Substitutions in an antibody Fv designed against a TfoX/Sxy family protein

The target is a TfoX/Sxy family protein from Pseudorhodobacter sp.

Target sequence: MAYNEDALQLLRNDLAALPVVEKKMFGALCFMLHGNMLCGAQPNGALFRTSPDDYATALAIAGASPMCMGKDRQMKGFVECDMDALQDDTQRAAFLSLSLSFVNSLPPK

Starting Fv, numbered sequentially along each chain: VH: QVQLVESGGGLVQPGGSLRLSCAASGFTIRSYIMSWVRQAPGKGLEWVSAIWLNGGNTYYADSVKGRFTISRDNSKNTLYLQMNSLRAEDTAVYYCARGLPGPDLLAGMEVWGQGTLVTVSS VL: QSALTQPASVSGSPGQSITISCTGTSSDIGRYSLVSWYQQHPGKAPKLMIYGVSKRPSGVSNRFSGSKSGNTASLTISGLQAGDEADYYCSSYNLYTMKSVFGTGTKVEIK

In silico complex, binder last:
């Protein structure tokens, strides 16, 4: 199993009003908005895409952690959150708001 | 002691400009979403604008978008509202407000200033 | 961007419970919005009473409770006291627009 089903259901419910498309990518089930990756369900929580400029702001949200590729290499613009943080409506809304703010600024693909 | 103090209100003619300041003490604004909320005399509260922690994410009510600019200077622990192209309907007491800490970041506005009066009149 | 709808006034007798409604569209109040409630006495700044739909700040009496169902949020004041006489405003934060909106306000009267 490549993703947490509870995380997936939380994100599906929150994004139900948007024209998102689900796509399997990078060991996760990702939500695409107008062809741009927004967020995704992971095995132990969720992944959120933010602008590189918002990365420090996103990491300051409680429950945030860096997405790392290999040892010591952070993927700026990508923030992970665990299931405890994802299940909190206020923390999840903050992550989603940053993702939506960034992705809505991007041209459609 | 956590406190917000607004300043810079006053009388201004329509079409004019004014800059409001909100000085914070007892905490650092860097970790909080900061907001402006106004209240016309005898009327209800109206959300005006908010700025996220690093200042890169700013949001405005439709009634002020394009005329007002929210900004923050974390080194001076101060929030600002630049108001341009002022109209009579902008007459109000302007409050600054601090959001909740940590996990509740977006859930409400916890700390409020005393307000500063802006009067737009010929 | 329309204000959330609240009754203009609600009254109750000392010791009774009252409920103030706050109604929006599905885009204003629904699963993807956070609701807060503010008390304002004349000439004073607003005071946060409820945040995150139903959470109470430290120092706010447990006589105040909040809930949300469909497009309506509710503030309930139990054990109504003279000091509860004030204006009450709801506010919602929309996670899709990152904007907030206040309700029209409700005057609570003790009779």
């Amino acid at each position: 199993m490549a993703y947490n089903e509870d995380a997936l259901q939380l994100l599906r419910n929150d994004l139900a009003a948007l024209p998102v498309v689900e796509k399997k990518m990078f060991g996760a089930l990702c939500f695409m908005l107008h062809g741009n990756m927004l967020c995704g369900a992971q095995p132990n929580g969720a992944l959120f895409r933010t602008s590189p400029d918002d990365y420090a702001t996103a990491l300051a949200i409680a429950g945030a952690s860096p997405m790392c590729m290999g040892k010591d290499r952070q993927m700026k613009g990508f923030v992970e959150c665990d299931m405890d943080a994802l299940q909190d409506d206020t923390q999840r809304a903050a992550f989603l708001s940053l993702s939506l703010s960034f992705v809505n600024s991007l041209p459609p693909k | 002691q956590v406190q917000l103090v607004e300043s810079g209100g006053g009388l201004v003619q329509p079409g004019g400009s004014l800059r409001l300041s909100c000085a914070a003490s007892g905490f650092t604004i860097r970790s909080y979403i900061m907001s402006w909320v106004r209240q016309a005399p005898g009327k209800g509260l109206e959300w005006v604008s908010a700025i996220w922690l690093n200042g890169g994410n700013t949001y405005y009510a439709d009634s002020v978008k394009g005329r007002f600019t929210i900004s923050r200077d974390n080194s001076k622990n101060t929030l600002y509202l630049q108001m341009n192209s002022l109209r009579a309907e902008d007459t109000a007491v302007y409050y600054c407000a601090r959001g909740l800490p940590g996990p509740d970041l977006l859930a409400g506005m916890e700390v409020w200033g005393q307000g500063t009066l802006v009067t737009v009149s010929s | 961007q329309s204000a959330l709808t609240q009754p203009a006034s609600v009254s109750g007798s000392p010791g009774q419970s009252i409920t103030i409604s706050c109604t929006g569209t599905s885009s204003d109040i629904g699963r993807y919005s956070l609701v807060s409630w503010y008390q304002q006495h004349p000439g004073k700044a607003p005071k946060l009473m409820i945040y995150g739909v139903s959470k109470r700040p430290s120092g706010v009496s447990n006589r105040f409770s909040g809930s949300k169902s469909g497009n309506t949020a509710s503030l309930t004041i139990s054990g109504l006291q003279a000091g509860d006489e004030a204006d009450y405003y709801c506010s919602s934060y929309n996670l899709y627009t990152m904007k907030s909106v206040f309700g029209t306000g409700t005057k609570v009267e003790i009779k």

All structures and all effects of sequence changes described here are computed predictions, not measurements.

Incorporating heavy-chain p.Asp104Tyr + light-chain p.Leu95Asp is predicted to reduce affinity sharply. In the starting design, Asp104 in CDR-H3 lies near the like-charged target Asp88, and Leu95 in CDR-L3 rests on target Ala93 and Leu96. The variant has no reliable placement on the target. A carboxylate on that nonpolar helical patch is probably costly, although either substitution could contribute.

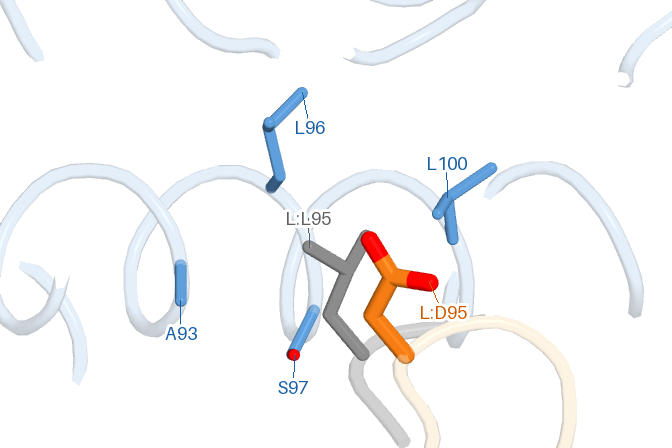
Light-chain p.Leu95Asp overlaid on the parent pose, with the old side chain gray, the new one orange, and target Ala93, Leu96, Ser97 and Leu100 blue. In every panel, a dashed line is a polar contact in that particular model; the description keeps to bonds found in a majority of the models.

With heavy-chain p.Asp104Tyr alone, the Fv is expected to bind the target less readily. Tyrosine removes the charge near target Asp88 and lies against target Thr90, but the backbone of heavy-chain Pro103 loses its hydrogen bond to that threonine. Disturbing the loop may cost more than relieving the repulsion gains. The starting design remains the parent sequence.

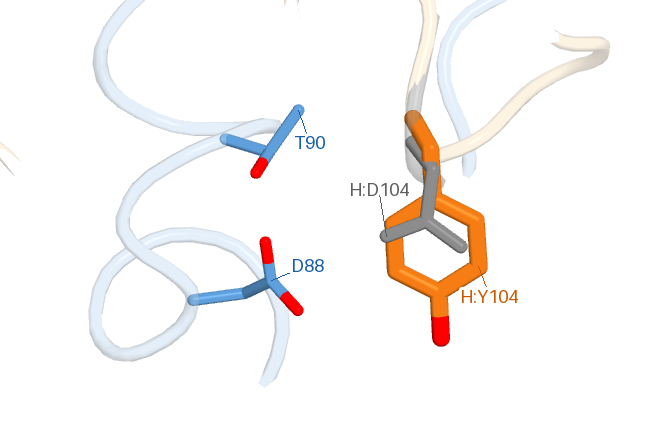
Heavy-chain p.Asp104Tyr beside target Asp88 and Thr90.

Heavy-chain p.Asn54Gly + light-chain p.Tyr96Leu: essentially no change in predicted binding. Asn54 in CDR-H2 hydrogen-bonds to target Thr57 and the backbone of target Asp53, whereas glycine only grazes Thr57. In CDR-L3, Leu96 keeps the contact with target Leu18 but gives up the tyrosine's contact with target Ala17 and its bond to the target Asp14 backbone. These hydrogen bonds appear dispensable here, but the variant is not carried forward.

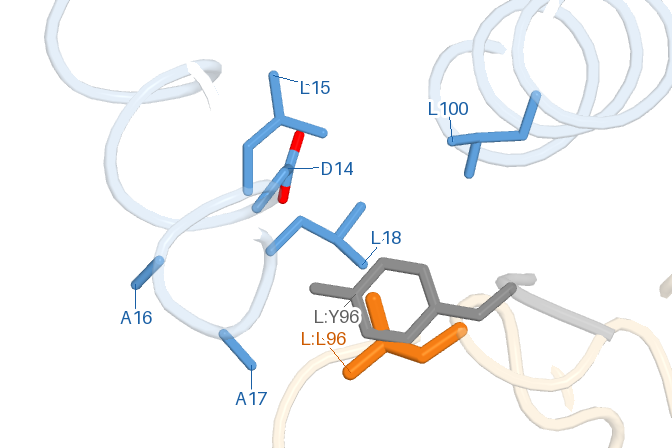
Light-chain p.Tyr96Leu with target Asp14, Ala17 and Leu18.

Swap in heavy-chain p.Ser31Asp + heavy-chain p.Asp104Leu and the Fv ends up a weaker predicted binder. Position 31 in CDR-H1 makes no consistent contact with either side chain. Leu104 only brushes target Thr90, and the bond from the heavy-chain Pro103 backbone to Thr90 disappears again. This suggests that Asp104 helps hold the loop's shape, though an effect of Asp31 is not excluded.

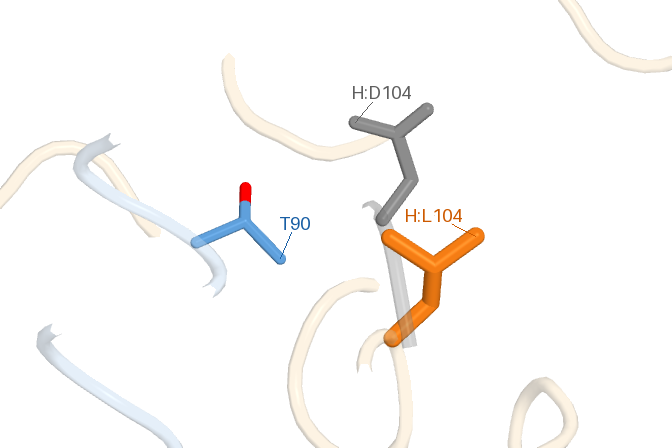
Heavy-chain p.Asp104Leu next to target Thr90.

The heavy-chain p.Tyr59Trp variant is expected to bind far less avidly than the parent sequence. Tyr59 in CDR-H2 hydrogen-bonds to target Ser101, and with tryptophan no convincing complex forms. The larger ring has no hydroxyl, so it probably loses that bond and may also crowd the helix.

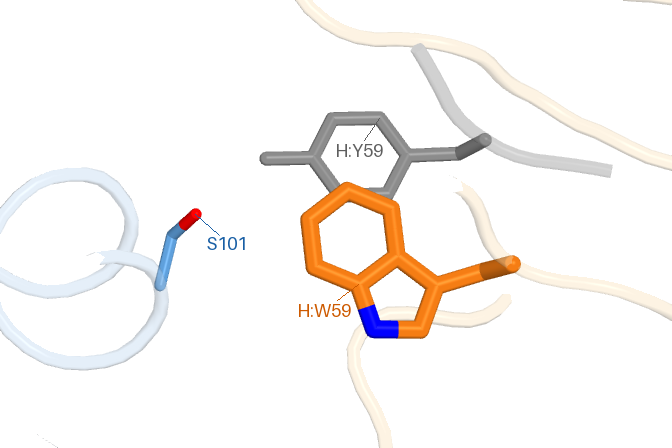
Heavy-chain p.Tyr59Trp next to target Ser101.

Incorporating heavy-chain p.Ala107Glu is predicted to boost affinity. Ala107 in CDR-H3 sits against target Thr90, and glutamate keeps that contact while adding a hydrogen bond, which apparently outweighs its closeness to target Asp88. Elsewhere, heavy-chain Trp52 reaches target Ala94, the heavy-chain Leu53 backbone bonds to target Thr57, and heavy-chain Asn54 bonds to the target Ala56 backbone. Heavy-chain Pro103 lets go of target Thr90 and Gln91, and light-chain Tyr96 of target Ala17. This variant becomes the parent sequence.

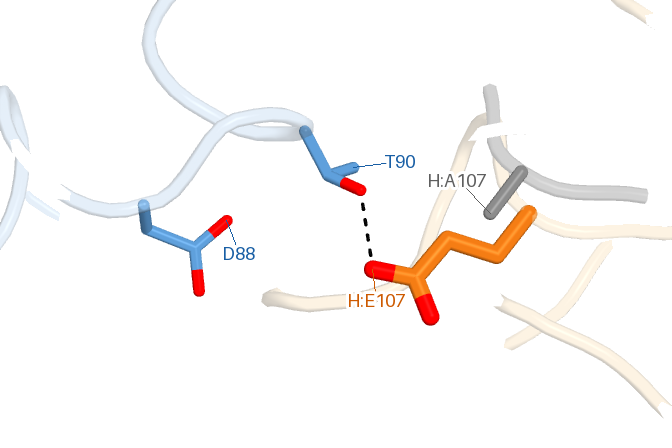
Heavy-chain p.Ala107Glu with target Asp88 and Thr90.

Carrying heavy-chain p.Leu53Arg + light-chain p.Tyr93Trp, the Fv is modelled to bind much less readily. Leu53 in CDR-H2 lies on target Thr57 and Ala60 as well as making its backbone bond, and Tyr93 in CDR-L3 hydrogen-bonds to target Ser97. The variant cannot be positioned with confidence. A long charged side chain may suit the first site poorly, and tryptophan lacks the hydroxyl used at the second.

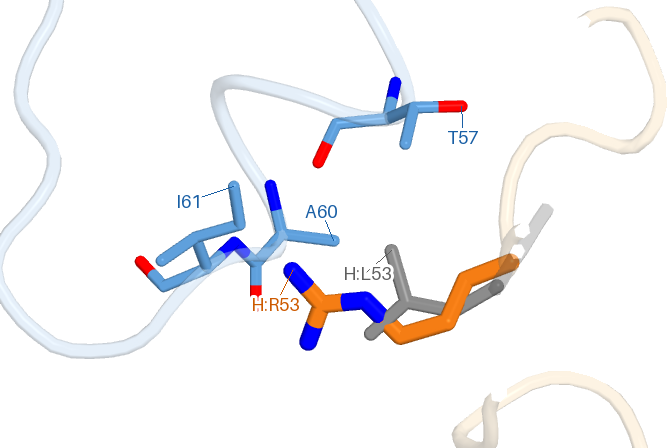
Heavy-chain p.Leu53Arg overlaid on the parent pose, near target Thr57, Ala60 and Ile61.

Heavy-chain p.Pro103Arg + light-chain p.Tyr32Phe: a better predicted binder. Pro103 rests on target Ala62, while arginine lightly touches target Ala62, Asp88, Thr90 and Gln91. In CDR-L1, Tyr32 contacts target Asp89, and phenylalanine extends this to target Asp14 and Ala93. A few contacts lapse, including the bond from heavy-chain Asn54 to target Ala56. The gain could come from positive charge in an acidic neighborhood, from broader ring packing, or from both. Both substitutions enter the parent sequence.

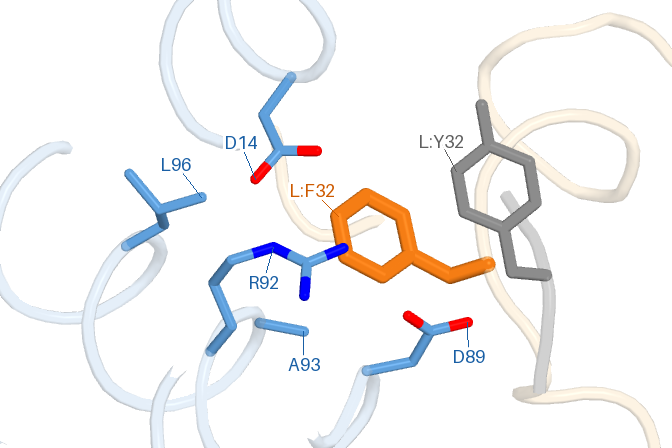
Light-chain p.Tyr32Phe among target Asp14, Asp89, Arg92, Ala93 and Leu96.

Swap in heavy-chain p.Leu53Val + light-chain p.Tyr93Leu and the computed result is a much weaker binder. The parent's hydrogen bonds run from the Leu53 backbone to target Thr57 and from Tyr93 to target Ser97, while the variant has no dependable binding geometry. Valine could in principle keep a backbone bond, but leucine cannot replace a hydroxyl. Position 93 is thus the likelier cause, though it is not isolated.

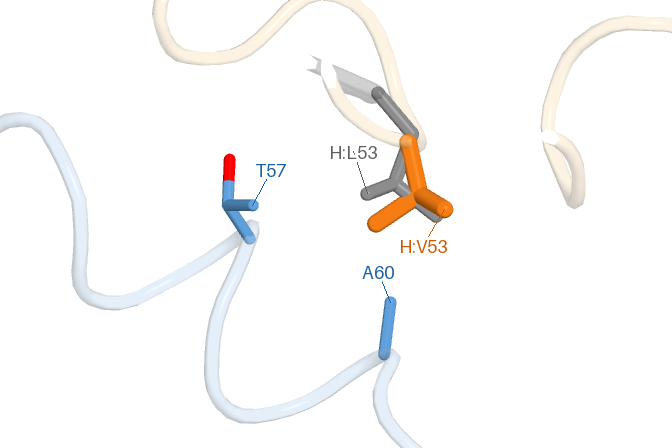
Heavy-chain p.Leu53Val beside target Thr57 and Ala60.

The heavy-chain p.Gly55Val + light-chain p.Tyr96Ser variant is predicted to bind far less avidly than the parent sequence. Gly55 in CDR-H2 bonds through its backbone to target Thr57, and Tyr96 engages target Leu18 and the Asp14 backbone. No trustworthy complex emerges afterward. Valine may distort a turn that needs glycine, and serine lacks the nonpolar bulk that both tyrosine and the tolerated leucine offer Leu18.

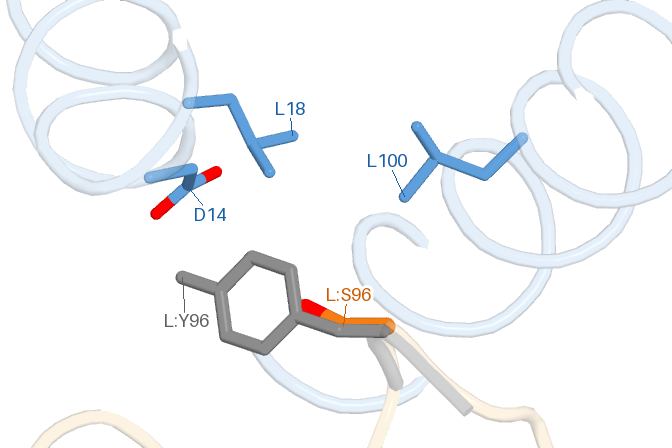
Light-chain p.Tyr96Ser overlaid on the parent pose, near target Asp14, Leu18 and Leu100.

Incorporating heavy-chain p.Asn54Leu + light-chain p.Phe32Leu is expected to raise affinity. By now Asn54 only skims target Ala56, Thr57 and Ala60, and leucine does the same. Leu32 keeps target Asp89 but loses the ring's contacts with target Asp14 and Ala93. Heavy-chain Leu53 settles against target Thr57, but otherwise the contacts do little to explain the gain. The pair is carried into the parent sequence.

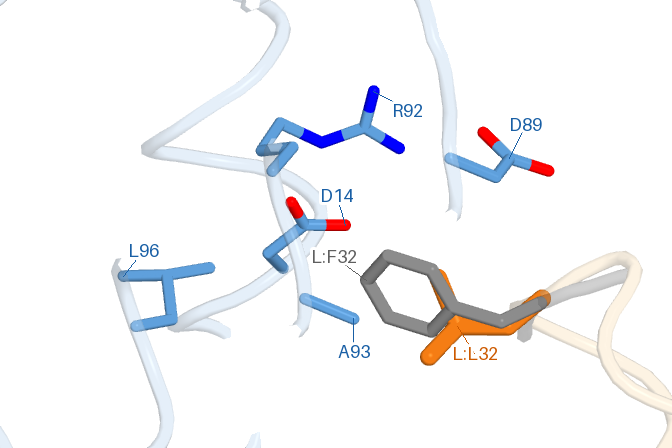
Light-chain p.Phe32Leu among target Asp14, Asp89, Arg92, Ala93 and Leu96.

With light-chain p.Leu34Gly + light-chain p.Met98His, the Fv is predicted to bind far less readily. Leu34 in CDR-L1 leans on target Thr90, and Met98 in CDR-L3 lies across target Ser97 and Ser101. The variant finds no well-defined position. Glycine removes a side chain at one end of this helix and histidine puts a stiffer, polar one farther along, so either could loosen the fit.

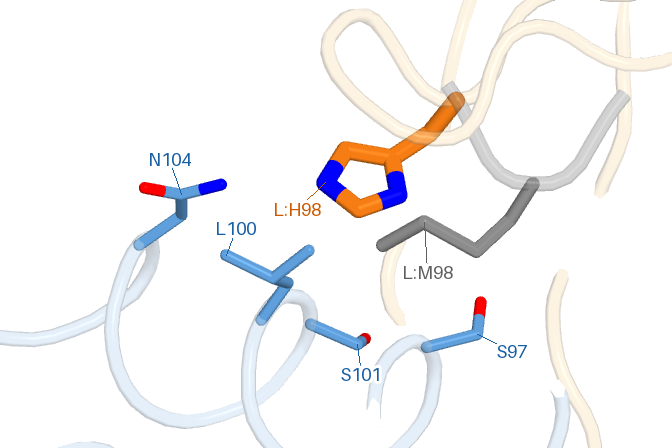
Light-chain p.Met98His with target Ser97, Leu100, Ser101 and Asn104.

Heavy-chain p.Tyr59Phe + heavy-chain p.Leu105Tyr: a much worse binder by prediction. Without the hydroxyl that bonds to target Ser101, Phe59 has no lasting contact. In CDR-H3, Tyr105 meets target Ala94, where leucine only grazes target Thr90 and Gln91. Light-chain Tyr96 regains target Ala17, but heavy-chain Leu53 leaves target Thr57 and the light-chain Leu95 backbone loses its bond to target Ser97. Together with the tryptophan result, this points to the Tyr59 hydroxyl, although Tyr105 may also shift the interface.

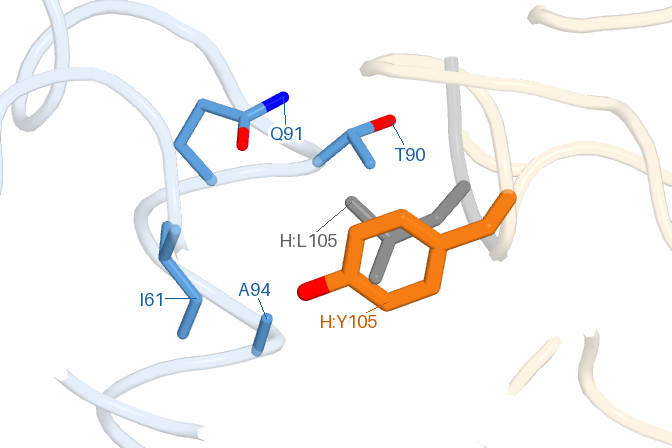
Heavy-chain p.Leu105Tyr with target Ile61, Thr90, Gln91 and Ala94.

Swap in heavy-chain p.Leu106Ile + light-chain p.Leu32Lys and predicted binding ends up far weaker. Leu106 in CDR-H3 covers target Thr90, Ala93 and Ala94, and Leu32 touches target Asp89. The variant's arrangement is too uncertain to show new contacts. Isoleucine branches closer to the backbone and may fit the helix poorly, and any attraction between lysine and Asp89 is evidently not enough to rescue the pair.

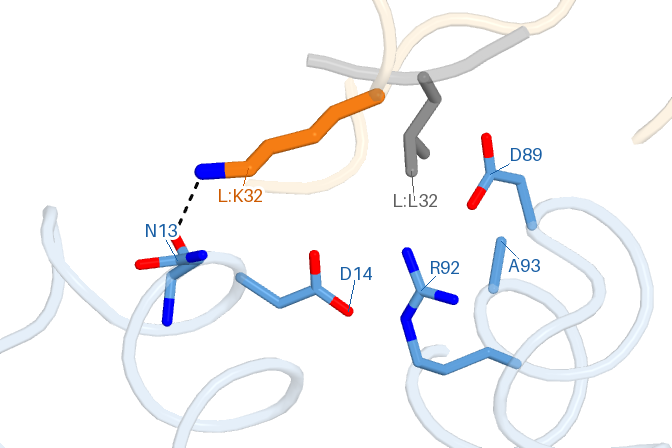
Light-chain p.Leu32Lys near target Asn13, Asp14, Asp89, Arg92 and Ala93.

The heavy-chain p.Arg103Ser + light-chain p.Leu34Glu variant is expected to bind much less avidly than the parent sequence. In this parent, Arg103 forms a salt bridge with target Asp88, and Leu34 contacts target Thr90. No reliable complex is obtained for the variant. Removing a positive charge and adding a negative one probably works against the target's acidic Asp88 and Asp89.

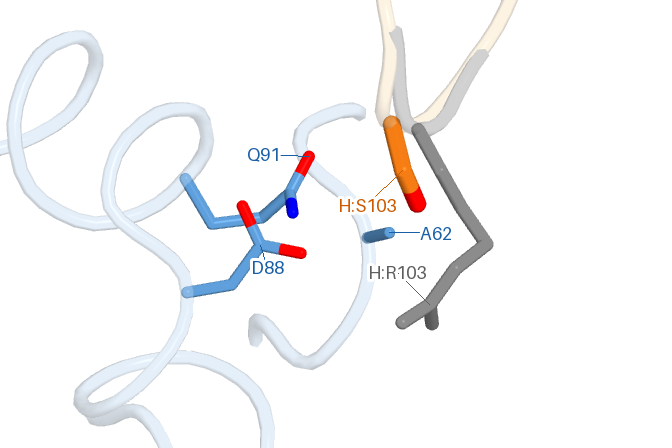
Heavy-chain p.Arg103Ser overlaid on the parent pose, near target Ala62, Asp88 and Gln91.

Incorporating heavy-chain p.Arg103Ser + light-chain p.Met98Leu is predicted to reduce affinity. Serine trades the salt bridge to target Asp88 for contact with target Gln91, while Leu98 covers target Ser97 and Ser101 as methionine does. Light-chain Leu95 gains target Leu100 but loses its backbone bond to Ser97, and light-chain Tyr96 gains target Ala17. The missing salt bridge is a plausible cause. The milder loss than in the previous variant suggests that Glu34 does harm of its own there.

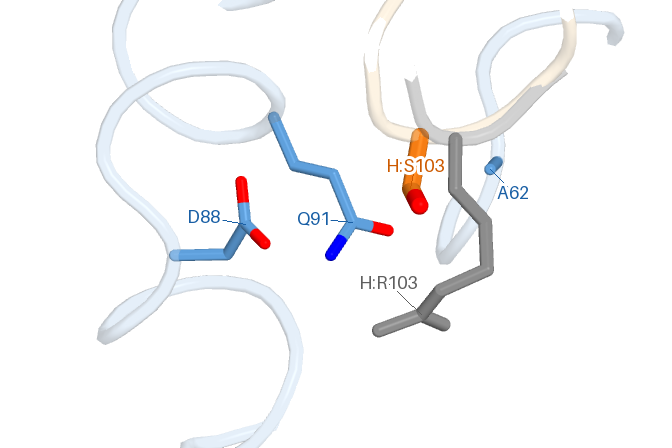
Heavy-chain p.Arg103Ser with target Ala62, Asp88 and Gln91.

Given heavy-chain p.Asp104Thr + light-chain p.Tyr93Gly, the Fv is modelled to bind far less readily. Asp104 makes only glancing contact with target Thr90, whereas glycine removes the whole side chain that bonds to target Ser97. As with every variant lacking Tyr93, no credible placement results. That pattern implicates the tyrosine, but replacing Asp104 may also contribute.

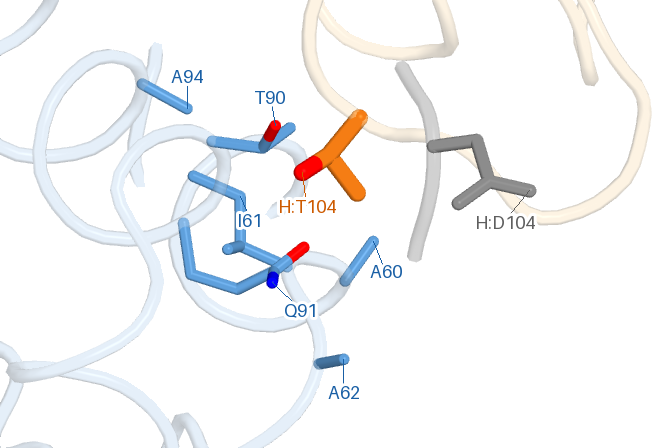
Heavy-chain p.Asp104Thr overlaid on the parent pose, near target Ala62, Thr90, Gln91 and Ala94.

The best design overall carries heavy-chain p.Asn54Leu + p.Pro103Arg + p.Ala107Glu and light-chain p.Tyr32Leu. It is predicted to bind far better than the starting Fv, and its interface is modelled with confidence.

Final sequence: VH: QVQLVESGGGLVQPGGSLRLSCAASGFTIRSYIMSWVRQAPGKGLEWVSAIWLLGGNTYYADSVKGRFTISRDNSKNTLYLQMNSLRAEDTAVYYCARGLPGRDLLEGMEVWGQGTLVTVSS VL: QSALTQPASVSGSPGQSITISCTGTSSDIGRLSLVSWYQQHPGKAPKLMIYGVSKRPSGVSNRFSGSKSGNTASLTISGLQAGDEADYYCSSYNLYTMKSVFGTGTKVEIK

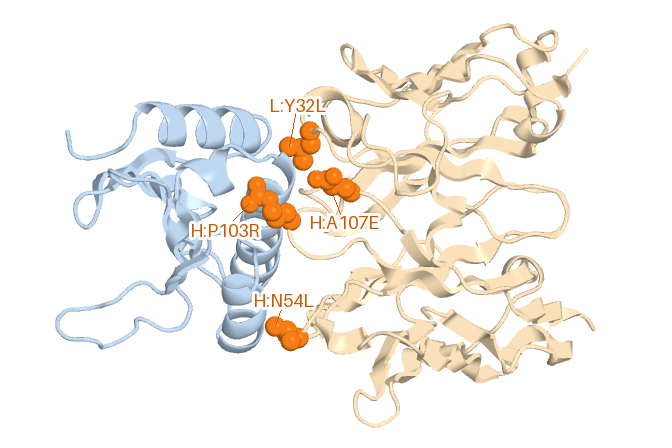
The final complex, with the target pale blue, the Fv pale orange and the side chains that differ from the start as orange spheres.

The predictions favor a binder that follows the target helix from Asp89 to Ser101, matching nonpolar patches with nonpolar side chains and serines with hydroxyls. Heavy-chain Trp52 and Leu106 and light-chain Leu34, Leu95 and Met98 supply the packing. Light-chain Tyr93 and heavy-chain Tyr59 hydrogen-bond to target Ser97 and Ser101, respectively.

At the acidic start of that helix, they favor heavy-chain Arg103 paired with target Asp88, heavy-chain Glu107 bonded to target Thr90, and light-chain Leu32 and Ser33 against target Asp89. Of the retained substitutions, only Glu107 shows its benefit in isolation. On the flanks, heavy-chain Asn57 and the Leu53 backbone bond to target Asp54 and Thr57, and light-chain position 96 appears to need enough nonpolar bulk to reach target Leu18.

The predictions disfavor tryptophan at heavy-chain 59 and tyrosine at heavy-chain 104, even though the latter removes a like-charge pairing. On the less certain evidence of paired substitutions, they also disfavor losing either serine-binding hydroxyl or the salt bridge, putting acids at light-chain 34 or 95, and introducing beta-branched side chains at heavy-chain 55 or 106.